Client: The target is a DUF4352 domain-containing protein from Rhodococcus.

Target sequence: MRDGKFEFVVHSWDGTTAQLSVTNISDRPYSLAMSSQYLFDEQGRKFEPEFDWTSDLAFADLNPGQTVSGALTYILSGAVGDHLELHDSMFSGGVDVKLN

Starting minibinder: SSKVRRIMRWLRNNDGDFSEEDIRFLAQLLRYIEENGLDGPEYRELAEEIREVIREYEERKRRAQ

This is the structural model for those sequences.
């Protein structure tokens, strides 16, 4: 899935944790904003991923063509994940990736 | 660690041109450092640099209003 600057590939979802790769498909270096990678549950509630400094996604500067992989973990407290909305930046329109 | 060195370089080489997203990330990192008791020399230096960057960002924000 593409959002102008990044291509997102979700490899797996286990109910709380998504494994994904992010590739810079543009011709300029850009940084990934981890907190803007939203999860929406089946009731439309919005969740941000838990901050994880050990994740390669926490601070990722990507040159053109570079790929980073890692996990996004959400505390859902019994909610069931429906889709991810993955963003180039906080202000981008994002792309939806269905989890079920 | 190499990740701490990369961030220190970024903080020092950025001419105060941090986005709101950058500041949010830095605040989260500072909170993580403090909550997990990371007090080695490189983390103390990083925490100090983050505090300075956030302070300067907030000052510029006030002046622009």
């Amino acid at each position: 899935m593409r959002d102008g600057k990044f291509e997102f590939v979700v490899h797996s979802w286990d109910g709380t944790t998504a494994q994904l790769s992010v590739t810079n498909i543009s011709d300029r270096p850009y940084s990934l904003a981890m907190s803007s990678q939203y999860l929406f549950d089946e009731q439309g509630r919005k969740f941000e991923p838990e901050f994880d400094w050990t994740s390669d996604l926490a601070f990722a500067d990507l040159n053109p063509g570079q790929t980073v992989s890692g996990a996004l973990t959400y505390i859902l407290s019994g909610a069931v994940g429906d889709h991810l909305e993955l963003h180039d930046s906080m202000f981008s329109g994002g792309v939806d990736v269905k989890l079920n | 660690s190499s990740k701490v060195r990369r961030i220190m370089r970024w903080l020092r080489n950025n001419d105060g041109d941090f986005s709101e997203e950058d500041i949010r990330f830095l605040a989260q990192l500072l909170r993580y450092i403090e909550e997990n008791g990371l007090d080695g020399p490189e983390y103390r230096e990083l925490a100090e640099e983050i505090r300075e960057v956030i302070r300067e960002y907030e000052e510029r924000k006030r002046r622009a209003q």

Consultant: Every structure and every effect on binding here is a computer prediction, not a measurement.

Client: What does E21M/R24M/L29K/Y43A do to the binder?

Consultant: On helix 2, E21 touches target A33, S89 and M90, R24 forms a salt bridge with target E48, and L29 lies against target F51 and W53. Y43, on helix 3, hydrogen-bonds to that same W53. The mutant ranks lower than the starting design, which remains the parent, meaning the best design so far. It has no reliable placement on the target. Losing the salt bridge and putting a charge beside aromatic rings could both hurt, but the mutations cannot be judged separately.

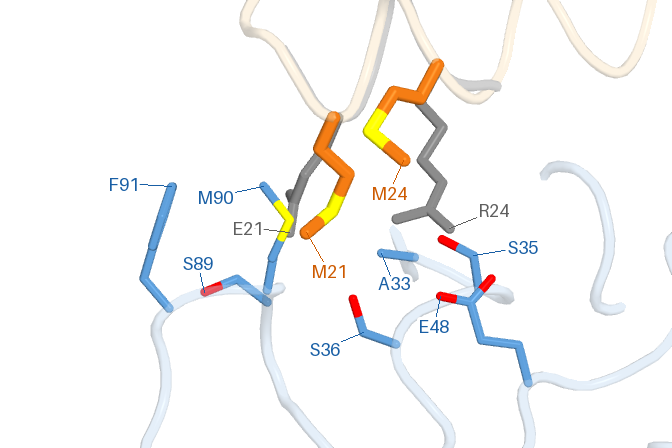
E21M/R24M laid onto the parent's pose near target A33, E48 and M90, with old side chains gray, new ones orange and target residues blue. Throughout, dashed lines are the polar contacts of just the one model drawn; the text follows the consensus of the predictions, so the two can differ.

Client: What about D17N?

Consultant: D17 sits in a binder loop and has no consistent partner on the target. The mutation is predicted to be neutral, and the parent stays. Asparagine finds no partner either, so the charge probably matters little in this pose.

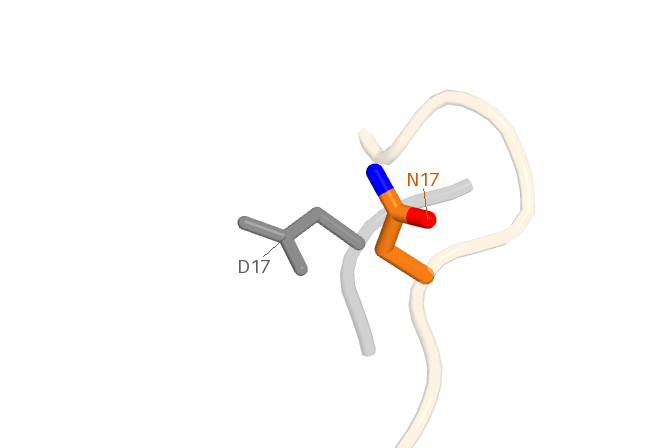
D17N, with no target residue near enough to draw.

Client: How does K3R/I7R/F25W/Y43L fare?

Consultant: On helix 1, K3 hydrogen-bonds to the backbone of target W53 and S55, and I7 touches target W53 and F59. On helix 2, F25 meets both those rings and target F51, while Y43 bonds to target W53. This combination is predicted to diminish binding and is dropped. Its bound position is uncertain. Arginine in a greasy spot or tryptophan's extra bulk might be responsible.

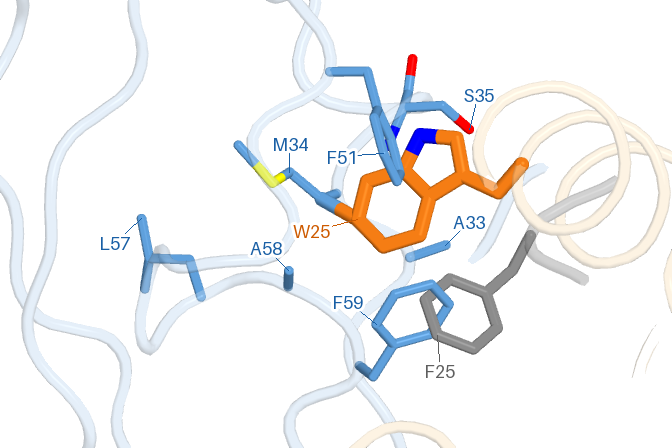
F25W among target M34, S35, F51 and F59.

Client: And F25M alone?

Consultant: It replaces the ring that lies among target F51, W53 and F59. The mutant ranks about level with the parent and is not adopted. Of those partners, methionine keeps only F59. Elsewhere, binder V4 reaches target W53 and binder W10 bonds to target D61, while binder Y43 loses its hydrogen bond. A flexible hydrophobic side chain seems an adequate substitute, with gains perhaps offsetting losses.

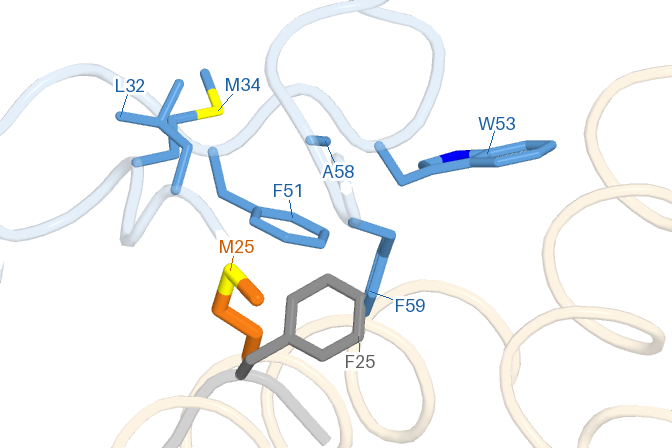
F25M with target F51, W53 and F59.

Client: What happens with R6S/E21L/Y43I?

Consultant: Each original residue makes a hydrogen bond: R6, on helix 1, to the backbone of target F59, E21 to the backbone of target M90, and Y43 to target W53. The mutant ranks worse, so the parent stands. No dependable complex emerges. Giving up those bonds together may be the cost, though no single mutation can be blamed.

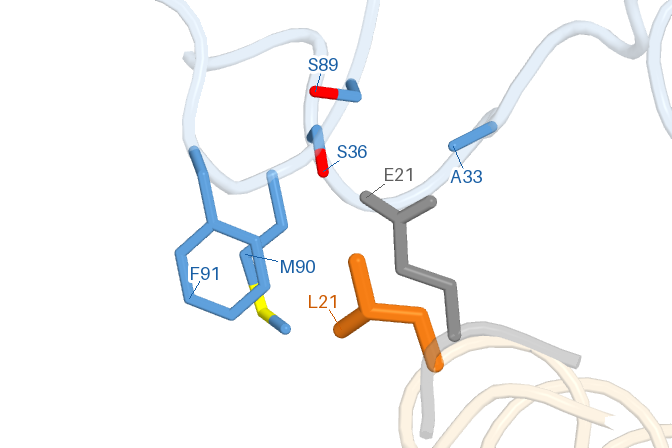
E21L laid onto the parent's pose near target A33, S89 and M90.

Client: How about Y32F?

Consultant: Y32, on helix 2, rests against target F51 and W53. Removing its hydroxyl is predicted to be deleterious, so tyrosine stays. The mutant cannot be placed with confidence. The contacts do not explain this, since phenylalanine keeps the ring and the hydroxyl shows no bond to the target.

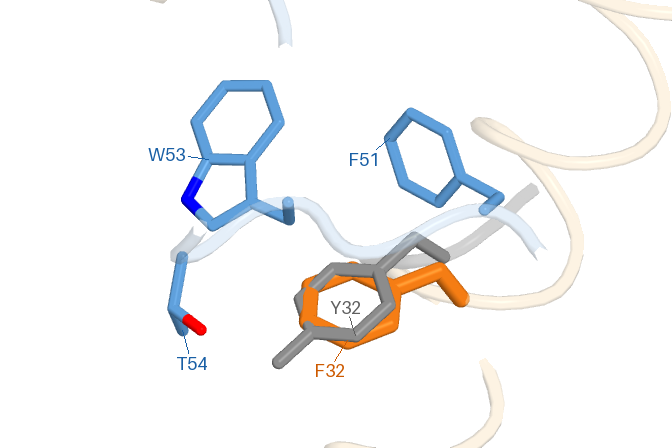
Y32F beside target F51, W53 and T54.

Client: What comes of R5S/I7A/R9N?

Consultant: All lie on helix 1, where I7 touches target W53 and F59 and neither arginine has a lasting contact. This mutant ranks higher and becomes the parent. The binder shifts: N9 hydrogen-bonds to target D61, A7 still reaches both rings, and R6 settles against target F59, A60 and D61. S5 remains unengaged, and binder K3 and E21 lose their bonds to the target backbone. A smaller residue at 7 may let the helix reseat, but the credit belongs to the whole set.

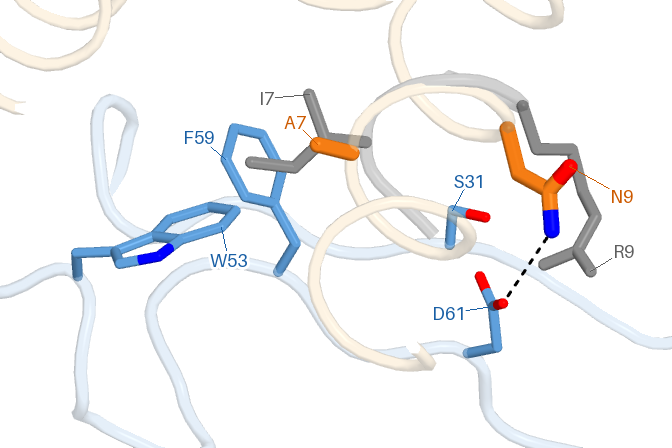
I7A/R9N near target S31, W53, F59 and D61, with the old binder laid onto the new pose.

Client: What does N13E do on this parent?

Consultant: N13, on helix 1, only grazes target S31. The mutant ranks lower and is set aside. Glutamate makes no steady contact, and binder N9 loses its bond to target D61, although binder K3 regains its backbone bonds. In this parent, the new charge may unsettle helix 1 without finding a partner of its own.

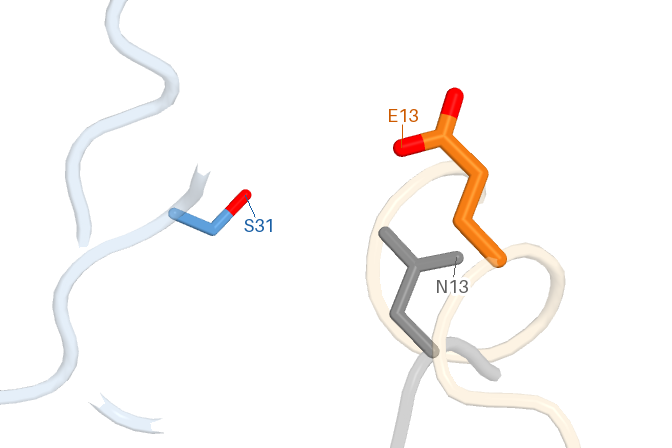
N13E with target S31.

Client: And R24E?

Consultant: R24 is the helix 2 arginine paired with target E48. Reversing its charge is predicted to diminish binding sharply, so arginine is retained. No trustworthy bound arrangement remains, most likely because an attraction becomes a repulsion between carboxylates.

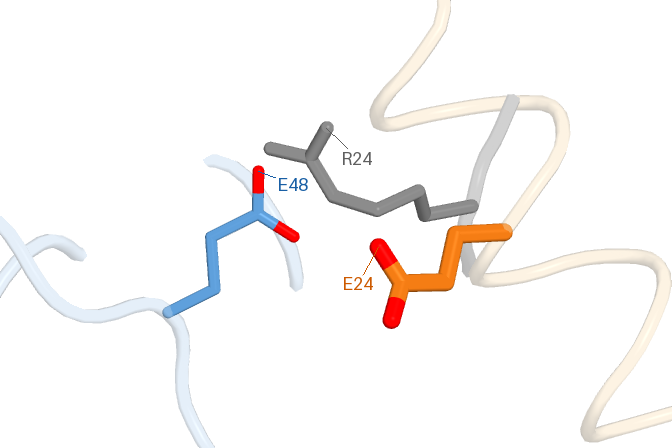
R24E with target E48.

Client: Where does F25S land?

Consultant: In the current parent, F25 nestles among target M34, S35, F51 and F59. The mutant ranks far worse and is discarded. Its docking is unresolved. Since methionine is tolerated here in the starting design, the position seems to need hydrophobic bulk more than a ring, and small, polar serine offers neither.

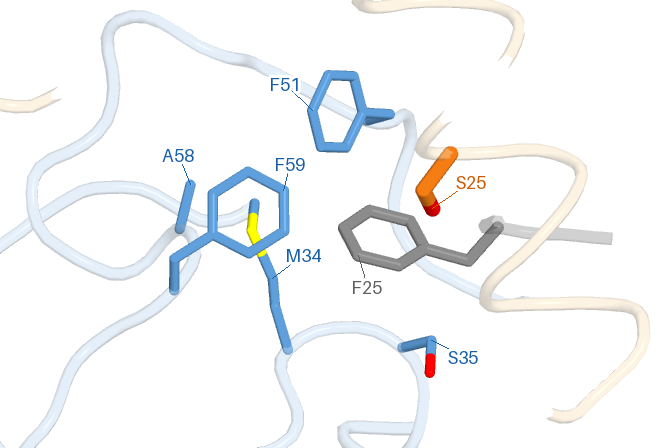
F25S among target M34, S35, F51, A58 and F59.

Client: What about N9Y?

Consultant: N9 supplies the hydrogen bond from helix 1 to target D61. Tyrosine is predicted to be strongly deleterious, and the parent is unchanged. The binder no longer takes up a well-defined position. A large, rigid ring probably cannot reproduce asparagine's short-range bond and may crowd the target strand.

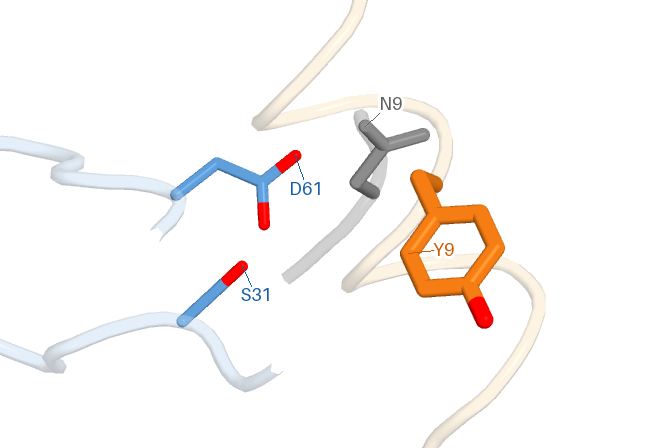
N9Y near target S31 and D61.

Client: How does R6A compare?

Consultant: R6 bonds to the backbone of target F59 and lies along target F59, A60 and D61. Alanine is predicted to boost binding, and it is carried forward. A6 touches the same residues without the hydrogen bond, while binder K3 recovers its bonds to the backbone of target W53 and S55. Binder A7 and W10 give up some packing. A short side chain may let helix 1 sit more comfortably against the strand, outweighing the lost bond.

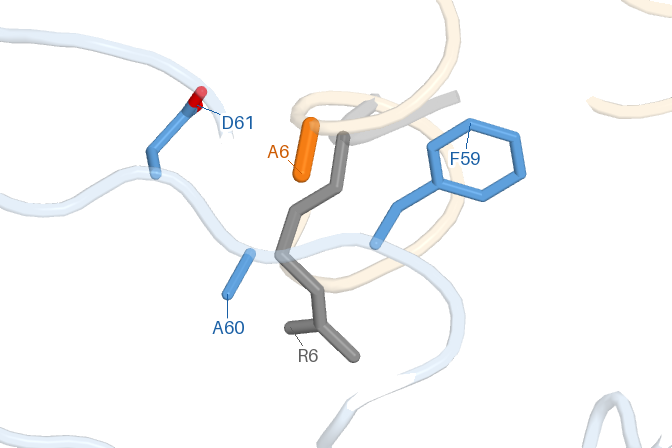
R6A alongside target F59, A60 and D61.

Client: What does E21S do?

Consultant: E21 now touches target Y38 and forms a salt bridge with target K46, but also lies against the negatively charged target E48. The mutant ranks better and takes over as parent. Serine hydrogen-bonds to Y38 and still touches E48, and binder D22 gains a bond to target S36. Relief from like-charge repulsion plausibly outweighs the lost salt bridge.

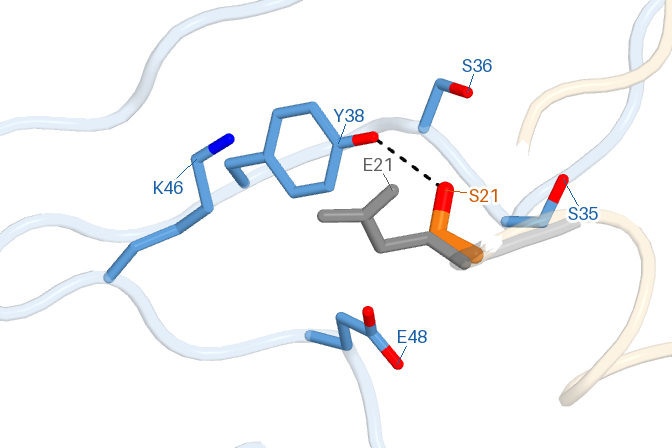
E21S near target S36, Y38, K46 and E48.

Client: And S21W at the same position?

Consultant: That replaces the serine bonded to target Y38 and touching target E48. It ranks far lower, so serine stays. Tryptophan leans on target Y38 and K46, but the hydrogen bond and the E48 contact are gone. This largely polar corner appears to suit a small side chain.

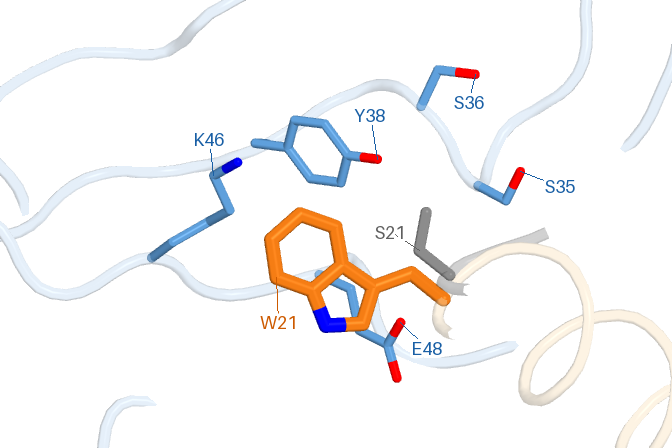
S21W near target Y38, K46 and E48.

Client: What does N13E do with R6A and E21S in place?

Consultant: Here N13 has no stable contact with the target. This time the mutation is predicted to be neutral, and the parent is kept. Glutamate now touches target Y30 and hydrogen-bonds to both the side chain and backbone of target S31, while binder W10 reaches target L32. The cost of stripping water from a carboxylate may cancel these gains. The same mutation can behave differently in different parents.

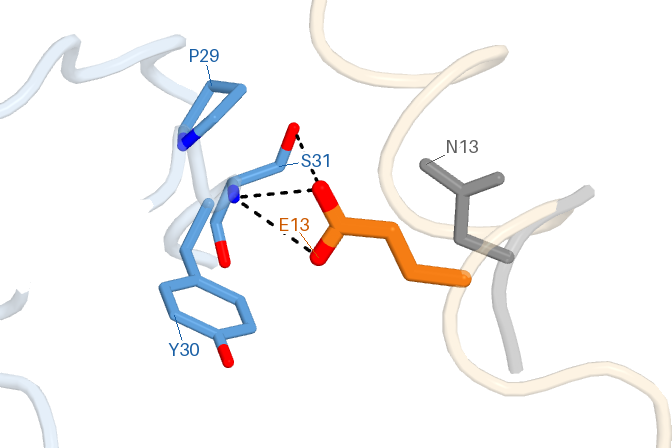
N13E beside target P29, Y30 and S31.

Client: How about Q28A?

Consultant: Q28, on helix 2, rests on target F51. The ranking is essentially unchanged, as is the parent. Alanine still touches F51, though binder K3 loses a bond to the backbone of target T54. The glutamine amide seems dispensable.

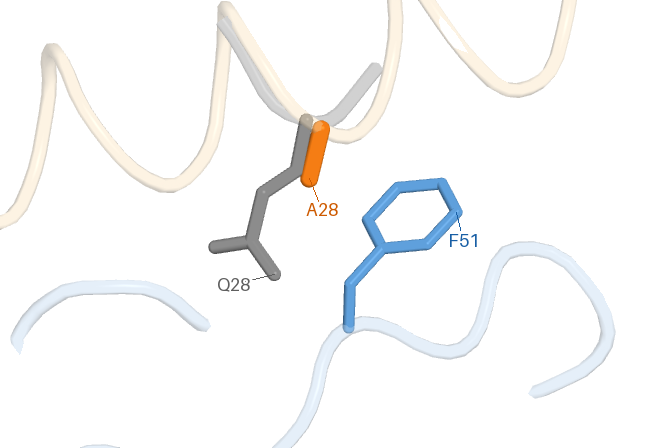
Q28A with target F51.

Client: What is the result of N13E/F25M/Q28A/Y43F?

Consultant: In the parent, N13 is unengaged, F25 contacts target M34, S35, F51, A58 and F59, Q28 touches target F51, and Y43 lies against target W53 without a hydrogen bond. The combination is predicted to be beneficial and becomes the parent. E13 forms a salt bridge with target R2, bonds to target S31 and touches target Y30. M25 covers much the same patch as before, trading target A58 for A33, while A28 and F43 keep their aromatic partners. Binder S21 and D22 lose their bonds to target Y38 and S36.

N13E, F25M and Q28A are each neutral alone in at least one parent, and Y43F has no single mutant. The gain could therefore come from Y43F or from the mutations acting together.

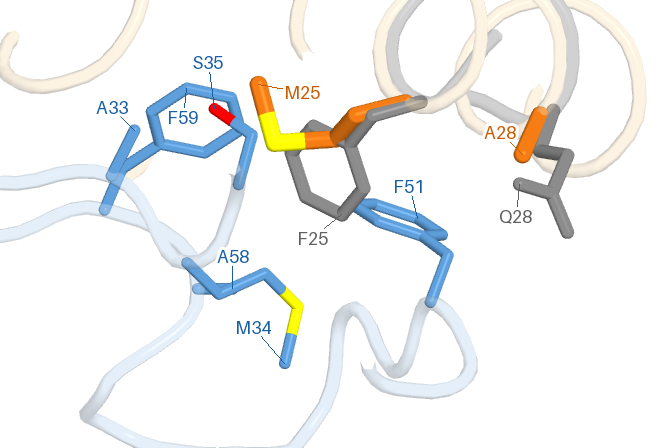
F25M/Q28A among target A33, M34, S35, F51 and F59.

Client: And A6Y/E13W/L29R?

Consultant: A6 sits against target F59 and A60, E13 engages target R2, Y30 and S31, and L29 lies among target F51, W53 and F59. The mutant ranks much worse and is not kept. Its place on the target is unclear. Crowding at 6, lost polar bonds at 13 and a charge amid the rings at 29 are all plausible causes.

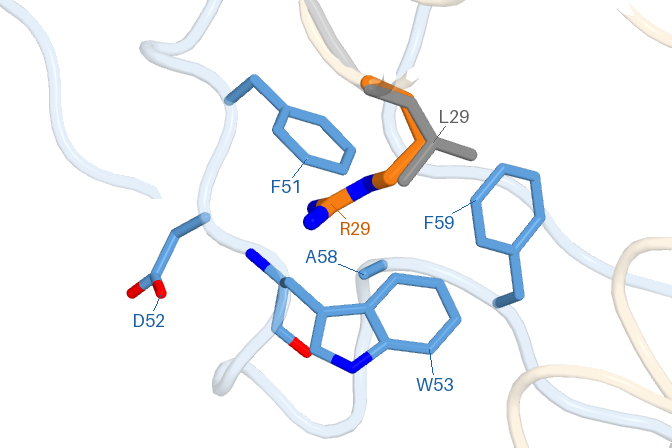
L29R laid onto the parent's pose near target F51, W53 and F59.

Client: Which design is best overall?

Consultant: The one carrying R5S/R6A/I7A/R9N/N13E/E21S/F25M/Q28A/Y43F. It ranks far higher than the start, and its interface is predicted with confidence.

Final sequence: SSKVSAAMNWLRENDGDFSESDIRMLAALLRYIEENGLDGPEFRELAEEIREVIREYEERKRRAQ

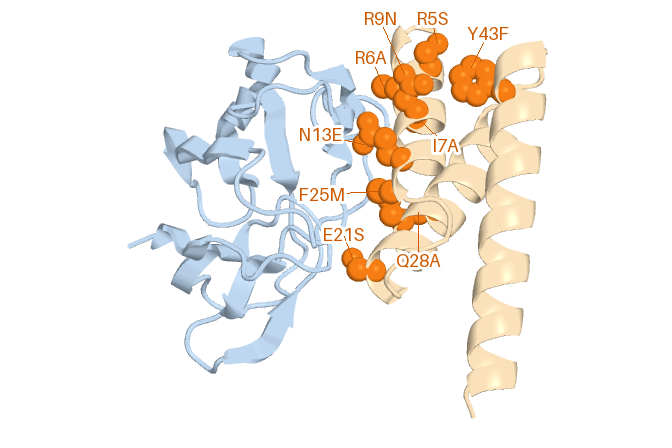
The final complex, with the target pale blue, the binder pale orange and side chains that differ from the start as orange spheres.

Client: What does this target want from a binder?

Consultant: The predictions favor hydrophobic cover for target F51, W53 and F59. Binder L29 and a methionine or phenylalanine at 25 form the center, with V4, W10, A28, Y32 and F43 around them. Where helix 1 passes target F59, alanine is favored over arginine at 6 and also fits at 7.

Around that core, they favor matched polar partners: binder R24 with target E48, a compact N9 with target D61, and K3 with the backbone of target W53 and S55. Small, uncharged serine suits position 21, beside target Y38. Binder E13 can engage target R2 and S31, but shows no benefit alone.

They disfavor a negative charge at 24, serine at 25, large aromatics at 9 or 21, and removing the hydroxyl of Y32. Positive charges at 7 or 29 also look risky, although that evidence comes only from combined mutations.